Biochemist: The target is a bacterial HD domain-containing protein: MNEKHAKLIAAMVRYDKGDAKRIQHFLKVHDLAATIGKLEKLNKDTQFILETAAIVHDIGIHVSEQKYGSSSGKYQEIEGPTEAQKLMEELGGYTEEQIGRVKYLIGHHHTYKNIEGMDYQILVEADFLVNIYEDEIKKDAVEHVKSNIFKTESGKQLLTDMYIEELF

The starting design is a 75-residue minibinder: QNLAKLNEPQLWEVFEDGLEAVDEHGVDVYAVMREARRLRREFRRMGNRGMAAFVDMYLFFLSRVRRRIRRNDSQ

A model of the two together, with the target as the first chain:
């Protein structure tokens, strides 16, 4: 694991202290995003941004609930980018480009239209792989998630093996 | 327009718009879910189980958005 990712994970666990469900969620999303990114052979810079964004993608939930009484997408899109930038700057060692792209991904990760870039696409896929389990989505509905949302071959294969295919 | 006549890509665009309207623009999630359930009944009457399951996916996403919005109502 990249040392910057390890430090960021530790900081996010502290940021979300007491919310074990949220912590478990972003750990799983990161692992799946990292896996898909490697299998899709992303270049190192794209892989780094993807993994960073996956770790912090829900950072806006608690501040949105605190400020607005809601964590709806519109509030997270306002607050998440600011919180991520602040945390990344406190830790140090991130470029302006890295911070800017992570903020963009966080501000759009609930939007399925006009997905631009493999980092964005893979983040969406990894988040769904976790949400399908956590929310107990049924197999026949998962087939439609595959056909309408998933684009990467690695993400599709993971989705199929985790939720669609049965051992006989 | 009769949404039950749309193909899957066309209907997905409608669902994306509906999710955005609820999550970003304050459209009533209960009204959108009610119309989605009506559409699901229409597909079931037509014997189209595949498209009814597609509406179930949409209802799932709507209910996730509803849970985020309802935290505000419970405070």
């Amino acid at each position: 694991m990249n040392e910057k990712h390890a430090k960021l994970i530790a900081a996010m666990v502290r940021y979300d202290k007491g919310d074990a469900k949220r912590i478990q969620h972003f750990l799983k999303v990161h692992d799946l995003a990292a896996t898909i990114g490697k299998l899709e052979k992303l270049n190192k810079d794209t892989q780094f941004i993807l993994e960073t964004a996956a770790i912090v993608h829900d950072i806006g939930i608690h501040v949105s609930e605190q400020k607005y009484g809601s964590s709806s997408g519109k509030y997270q899109e306002i607050e998440g980018p600011t919180e991520a930038q602040k945390l990344m700057e406190e830790l140090g060692g991130y470029t302006e480009e890295q911070i800017g792209r992570v903020k963009y991904l966080i501000g759009h990760h609930h939007t399925y239209k006009n997905i631009e870039g493999m980092d964005y696409q893979i983040l969406v896929e990894a988040d769904f792989l976790v949400n399908i389990y956590e929310d107990e989505i049924k197999k026949d509905a998962v087939e439609h998630v595959k056909s309408n949302i998933f684009k990467t071959e690695s993400g599709k294969q993971l989705l199929t093996d985790m939720y669609i295919e049965e051992l006989f | 327009q009769n949404l039950a006549k749309l193909n899957e890509p066309q209907l997905w665009e409608v669902f994306e718009d509906g999710l955005e309207a609820v999550d970003e623009h304050g459209v009533d999630v209960y009204a959108v879910m009610r119309e989605a359930r009506r559409l699901r009944r229409e597909f079931r009457r037509m014997g189209n189980r595949g498209m009814a399951a597609f509406v179930d996916m949409y209802l799932f996403f709507l209910s996730r958005v509803r849970r985020r919005i309802r935290r505000n109502d419970s405070q």

Where do they meet?

Structural biologist: Mostly along binder helices 1 and 3. The binder's Trp12, Phe54, Met57, Phe60 and Phe61 cover a patch that includes target Phe128, Ile137, His144, Val145, Asn148 and Ile149. Salt bridges reach target Lys113 and Asp135, and the binder's tail lies by the target loop around Ser70. All structures and binding changes here are computed predictions, not laboratory measurements.

Biochemist: Each step is compared with the best design so far, the parent sequence. Would E24D be expected to raise or lower binding?

Structural biologist: Neither; predicted binding is about the same, so the parent stays. Aspartate is shorter and gives up packing against target Lys74, but keeps the hydrogen bond to its backbone. It also leaves a negative charge beside target Glu77.

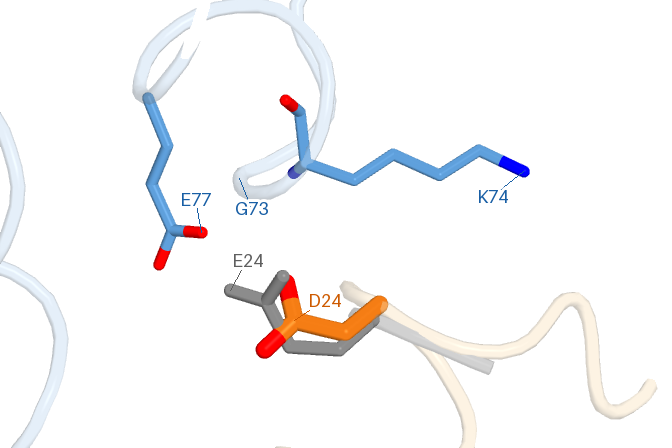
E24D near target Gly73, Lys74 and Glu77, with the old side chain gray, the new one orange and target residues blue. Here and below, any dashes link polar atoms that lie close in one sampled model; the text follows the consensus of the predictions, so the two can differ.

Biochemist: Does W12Q with M57F strengthen or weaken the complex?

Structural biologist: It weakens the modelled complex greatly, and both are dropped. In the parent, Trp12 rests against target Asn148 and Ile149, and Met57 against target His144 and Val145. The variant cannot be placed reliably. Losing a broad ring or replacing a flexible chain with a rigid one could each be responsible.

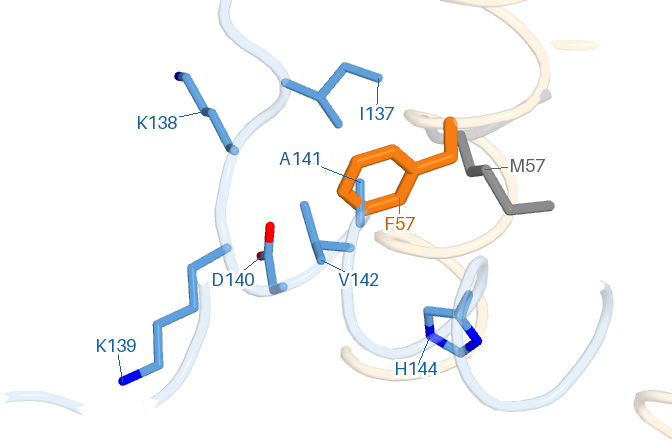
M57F laid onto the parent's pose, near target Ile137, Ala141 and His144.

Biochemist: Should I prioritize E8Y with W12T?

Structural biologist: No, predicted binding falls sharply. The edits remove the Trp12 ring and the Glu8 carboxylate, which hydrogen-bonds to target His144, Ser147 and Asn148. The new contacts are uncertain, and neither edit can be blamed alone.

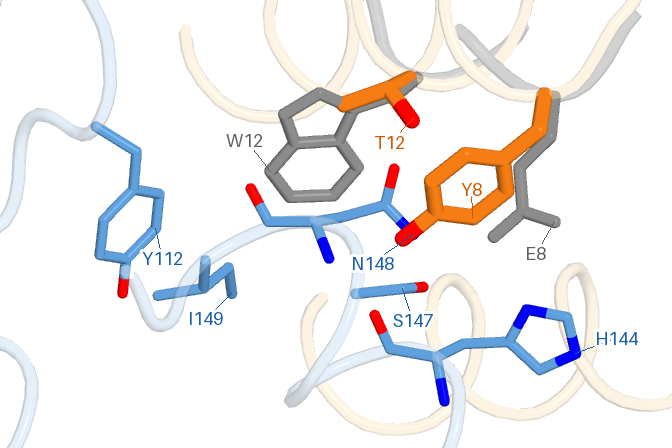
E8Y and W12T laid onto the parent's pose, near target His144, Ser147, Asn148 and Ile149.

Biochemist: How would E16L, M57Y and N72G change engagement with the target?

Structural biologist: They are predicted to weaken it, so none is kept. In the parent, Glu16 touches target Lys113, and Asn72 target Gly69 and Ser70. Tyrosine may fit poorly in methionine's place, but with combined edits and no dependable pose, that is conjecture.

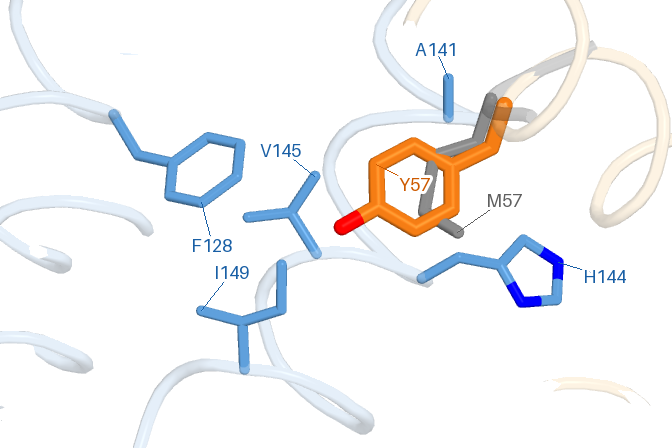
M57Y near target Phe128, His144, Val145 and Ile149.

Biochemist: What does F60W do to the strength of the complex?

Structural biologist: It strengthens the predicted complex greatly and enters the parent sequence. Binder Phe60 reached target Asp135 and Ile137. Tryptophan keeps those, adds target Phe128, Asn131, Ile132 and Val145, and hydrogen-bonds to Asp135. The larger ring probably fills a hydrophobic hollow while its NH suits the acidic rim. Binder Phe61 also picks up target Tyr112.

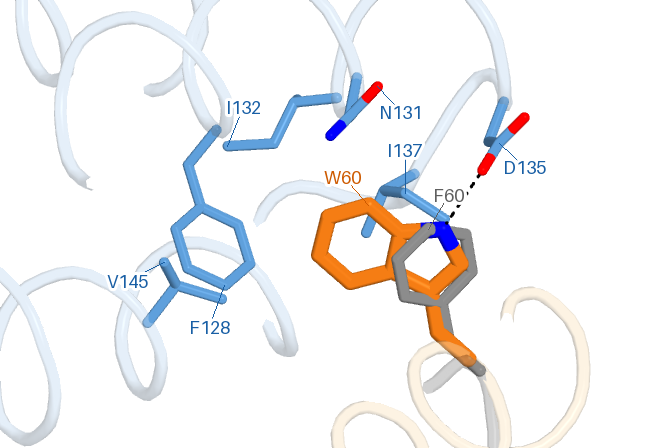
F60W among target Phe128, Asn131, Ile132, Asp135, Ile137 and Val145.

Biochemist: Would M57L bind any differently from this parent?

Structural biologist: Yes, more weakly in the prediction, so Met57 stays. Leucine still meets target His144 and Val145, but binder Asp23 and Glu24 lose their hold on target Gly73 and Lys74. Perhaps the branched side chain shifts how the binder sits.

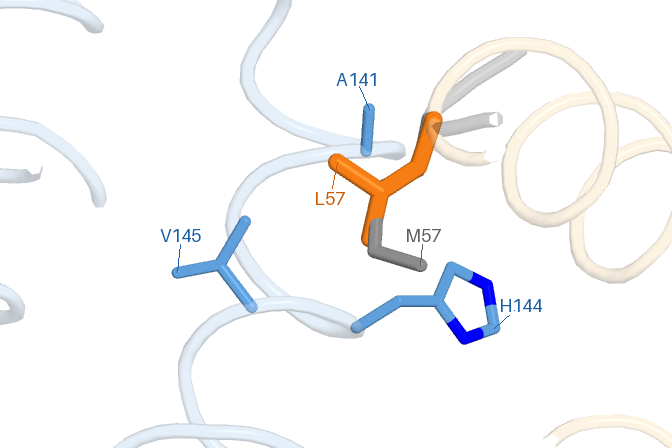
M57L beside target Ala141, His144 and Val145.

Biochemist: Would I69T be expected to raise or lower binding?

Structural biologist: Neither, by the prediction, and it isn't kept. Either side chain only grazes target Gly69, Ser70 and Ser72. Binder Glu24 loses its hydrogen bond to target Lys74 at no evident cost.

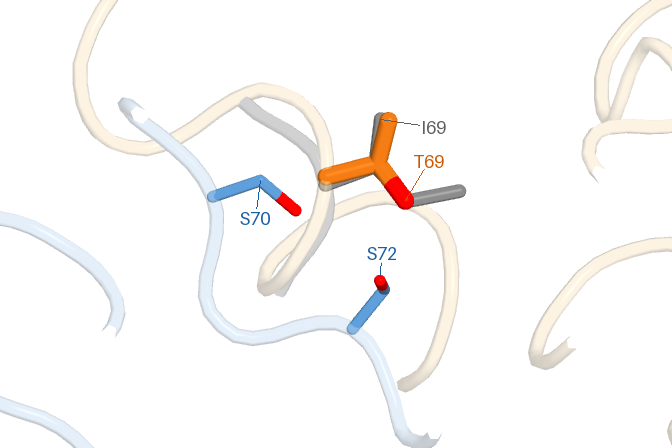
I69T near target Ser70 and Ser72.

Biochemist: Do E8L, E24K and F54R strengthen or weaken the complex?

Structural biologist: They weaken it severely, as modelled, so the parent stands. No trustworthy pose emerges. Leucine cannot make Glu8's hydrogen bonds to target His144 and Asn148, and arginine brings charge where Phe54 lay against those same residues. Either could hurt, and the effect of E24K cannot be separated.

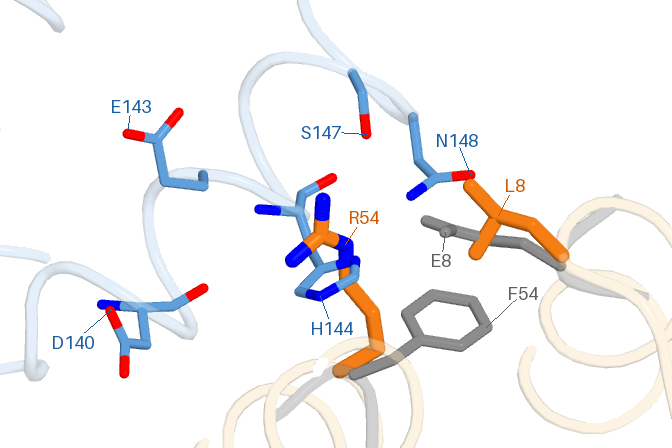
F54R and E8L laid onto the parent's pose, near target Asp140, His144 and Asn148.

Biochemist: Should I prioritize E16L with R71G?

Structural biologist: Yes, predicted binding rises, and both carry forward. Binder Leu16 keeps the contact with target Lys113 and adds Tyr112, whose ring plausibly suits a nonpolar neighbour. Binder Arg71 leaned on target Gly69, which glycine hardly reaches. Either edit might supply the gain. E16L also appeared in a weaker variant, so one combination is a poor guide to its individual edits.

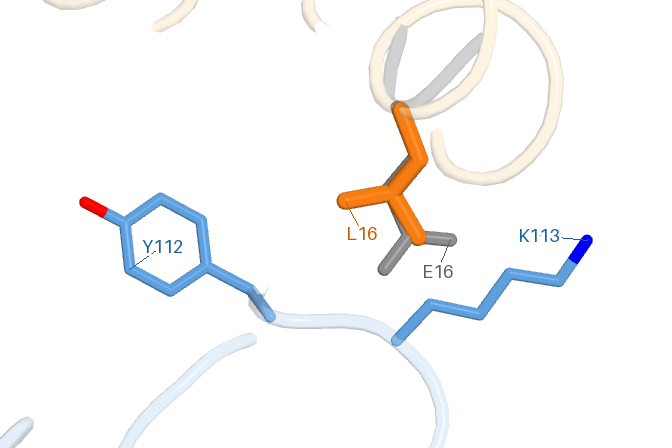
E16L beside target Tyr112 and Lys113.

Biochemist: How would E24M with R67K change engagement?

Structural biologist: Computed engagement is essentially unchanged, and neither is retained. Binder Met24 lies against target Gly73 and Lys74 and removes the like charge near Glu77, while binder Lys67 loses arginine's salt bridge to target Asp135. The effects may cancel, or both may be small.

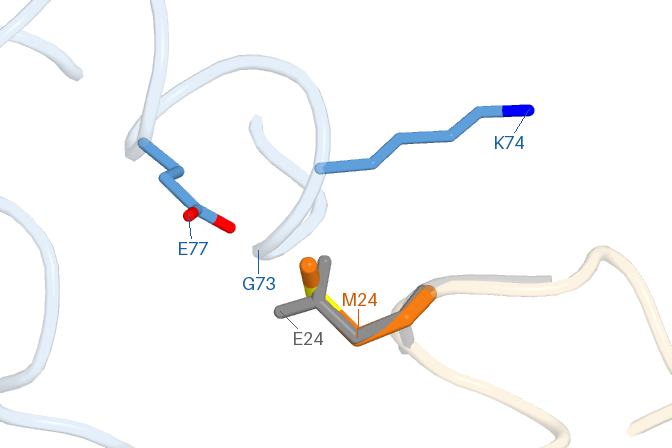
E24M near target Gly73, Lys74 and Glu77.

Biochemist: What do E24R, F61L and R70E do to the complex?

Structural biologist: They are predicted to strengthen it, and all join the parent sequence. Binder Arg24 turns likely repulsion from target Glu77 into a salt bridge and hydrogen-bonds to target Thr111. Binder Leu61 keeps only target Phe128 of phenylalanine's partners, while position 70 remains peripheral. Binder Met57 now reaches target Ile149, and binder Asp73 pairs with target Arg22. The charge reversal at 24 is an appealing explanation, but it isn't isolated.

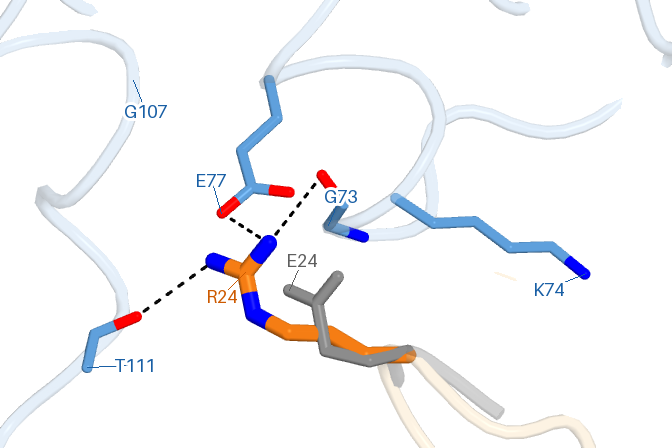
E24R near target Lys74, Glu77 and Thr111.

Biochemist: Would E70M bind any differently?

Structural biologist: No, essentially no differently in the prediction, so Glu70 stays. Both residues merely brush target Gly69, presumably leaving methionine little to grip.

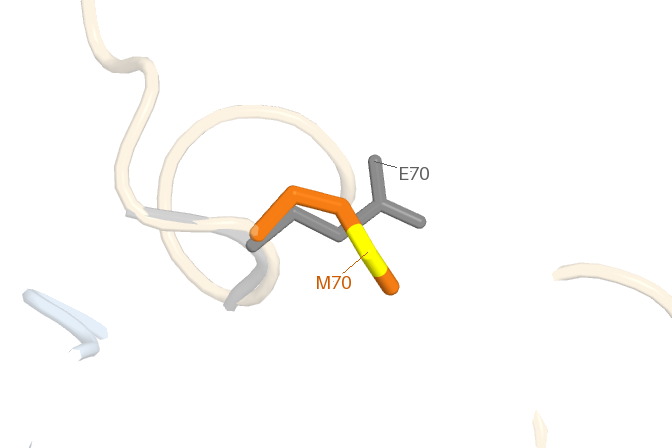
E70M, with no target residue close enough to be drawn.

Biochemist: Would W12Q with W60V be expected to raise or lower binding?

Structural biologist: Lower it, by a large predicted margin, so both tryptophans stay. Binder Gln12 still touches and hydrogen-bonds to target Asn148 but loses Ile149. Binder Val60 retains only target Ile137, and binder Met57 loses target Ile149 too. Reduced nonpolar packing probably explains the fall, despite a new hydrogen bond from binder Ser74 to target Glu65.

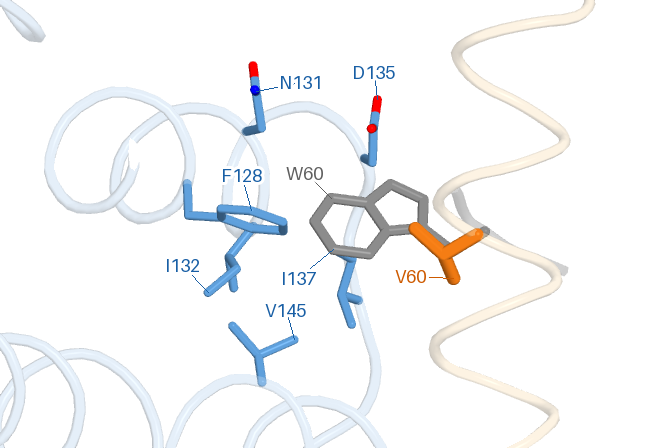
W60V among target Phe128, Ile132, Asp135 and Ile137.

Biochemist: Does R24Q with D73E strengthen or weaken the complex?

Structural biologist: It does neither, as modelled, and the parent stands. Binder Gln24 trades the links to target Glu77 and Thr111 for contact with Lys74. Binder Glu73 trades those to target Arg22 and Glu65 for Ile61. The salt bridges therefore seem replaceable.

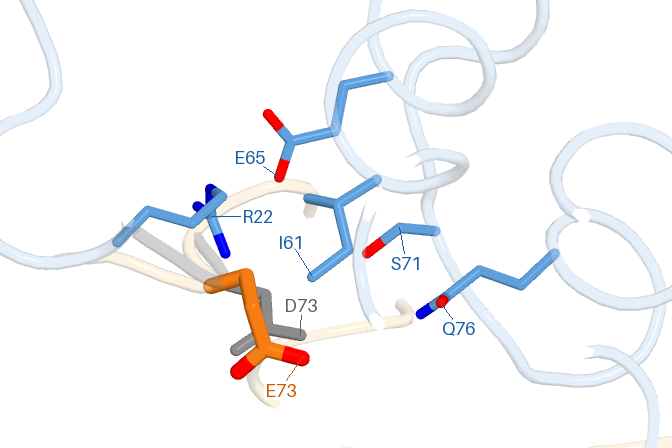
D73E near target Arg22, Ile61 and Glu65.

Biochemist: Should I prioritize R24Y?

Structural biologist: No particular reason; expected binding is about the same, and Arg24 stays. Tyrosine keeps the hydrogen bond to target Thr111 and lies along target Gly73, Lys74 and Glu77, which may offset the lost salt bridge.

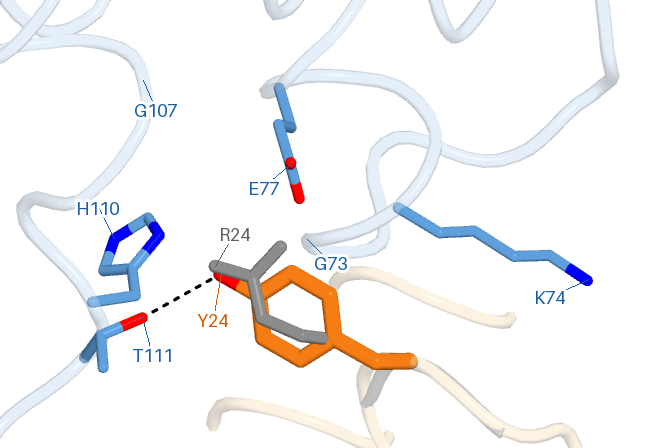
R24Y near target Gly73, Lys74, Glu77 and Thr111.

Biochemist: Which design ranks best overall?

Structural biologist: The one carrying E16L, E24R, F60W, F61L, R70E and R71G, predicted to bind far better than the start: QNLAKLNEPQLWEVFLDGLEAVDRHGVDVYAVMREARRLRREFRRMGNRGMAAFVDMYLWLLSRVRRRIEGNDSQ

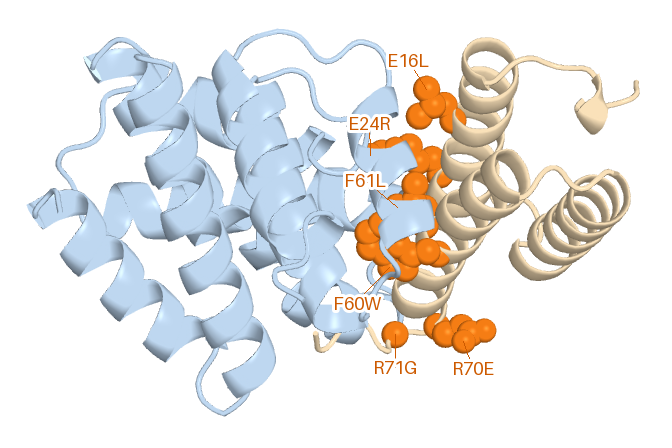
The final complex, with the target pale blue, the binder pale orange and side chains that differ from the start as orange spheres.

Biochemist: So what does this target want from a binder?

Structural biologist: The predictions most clearly favor tryptophan at binder position 60, covering target Phe128, Ile132 and Ile137 while hydrogen-bonding to Asp135. They also favor flexible methionine over leucine at 57, against target His144 and Val145. Combined edits suggest keeping binder Trp12, Phe54 and the hydrogen-bonding Glu8 around target Asn148, and placing leucine at 16 beside target Tyr112.

Binder position 24 accepts varied side chains: arginine complements target Glu77, but tyrosine does about as well. Binder positions 69 and 70 tolerate the edits tried. The changes to avoid, though seen only in combinations, are shrinking either tryptophan, putting an aromatic ring at 57, removing the carboxylate at 8 and introducing charge at 54.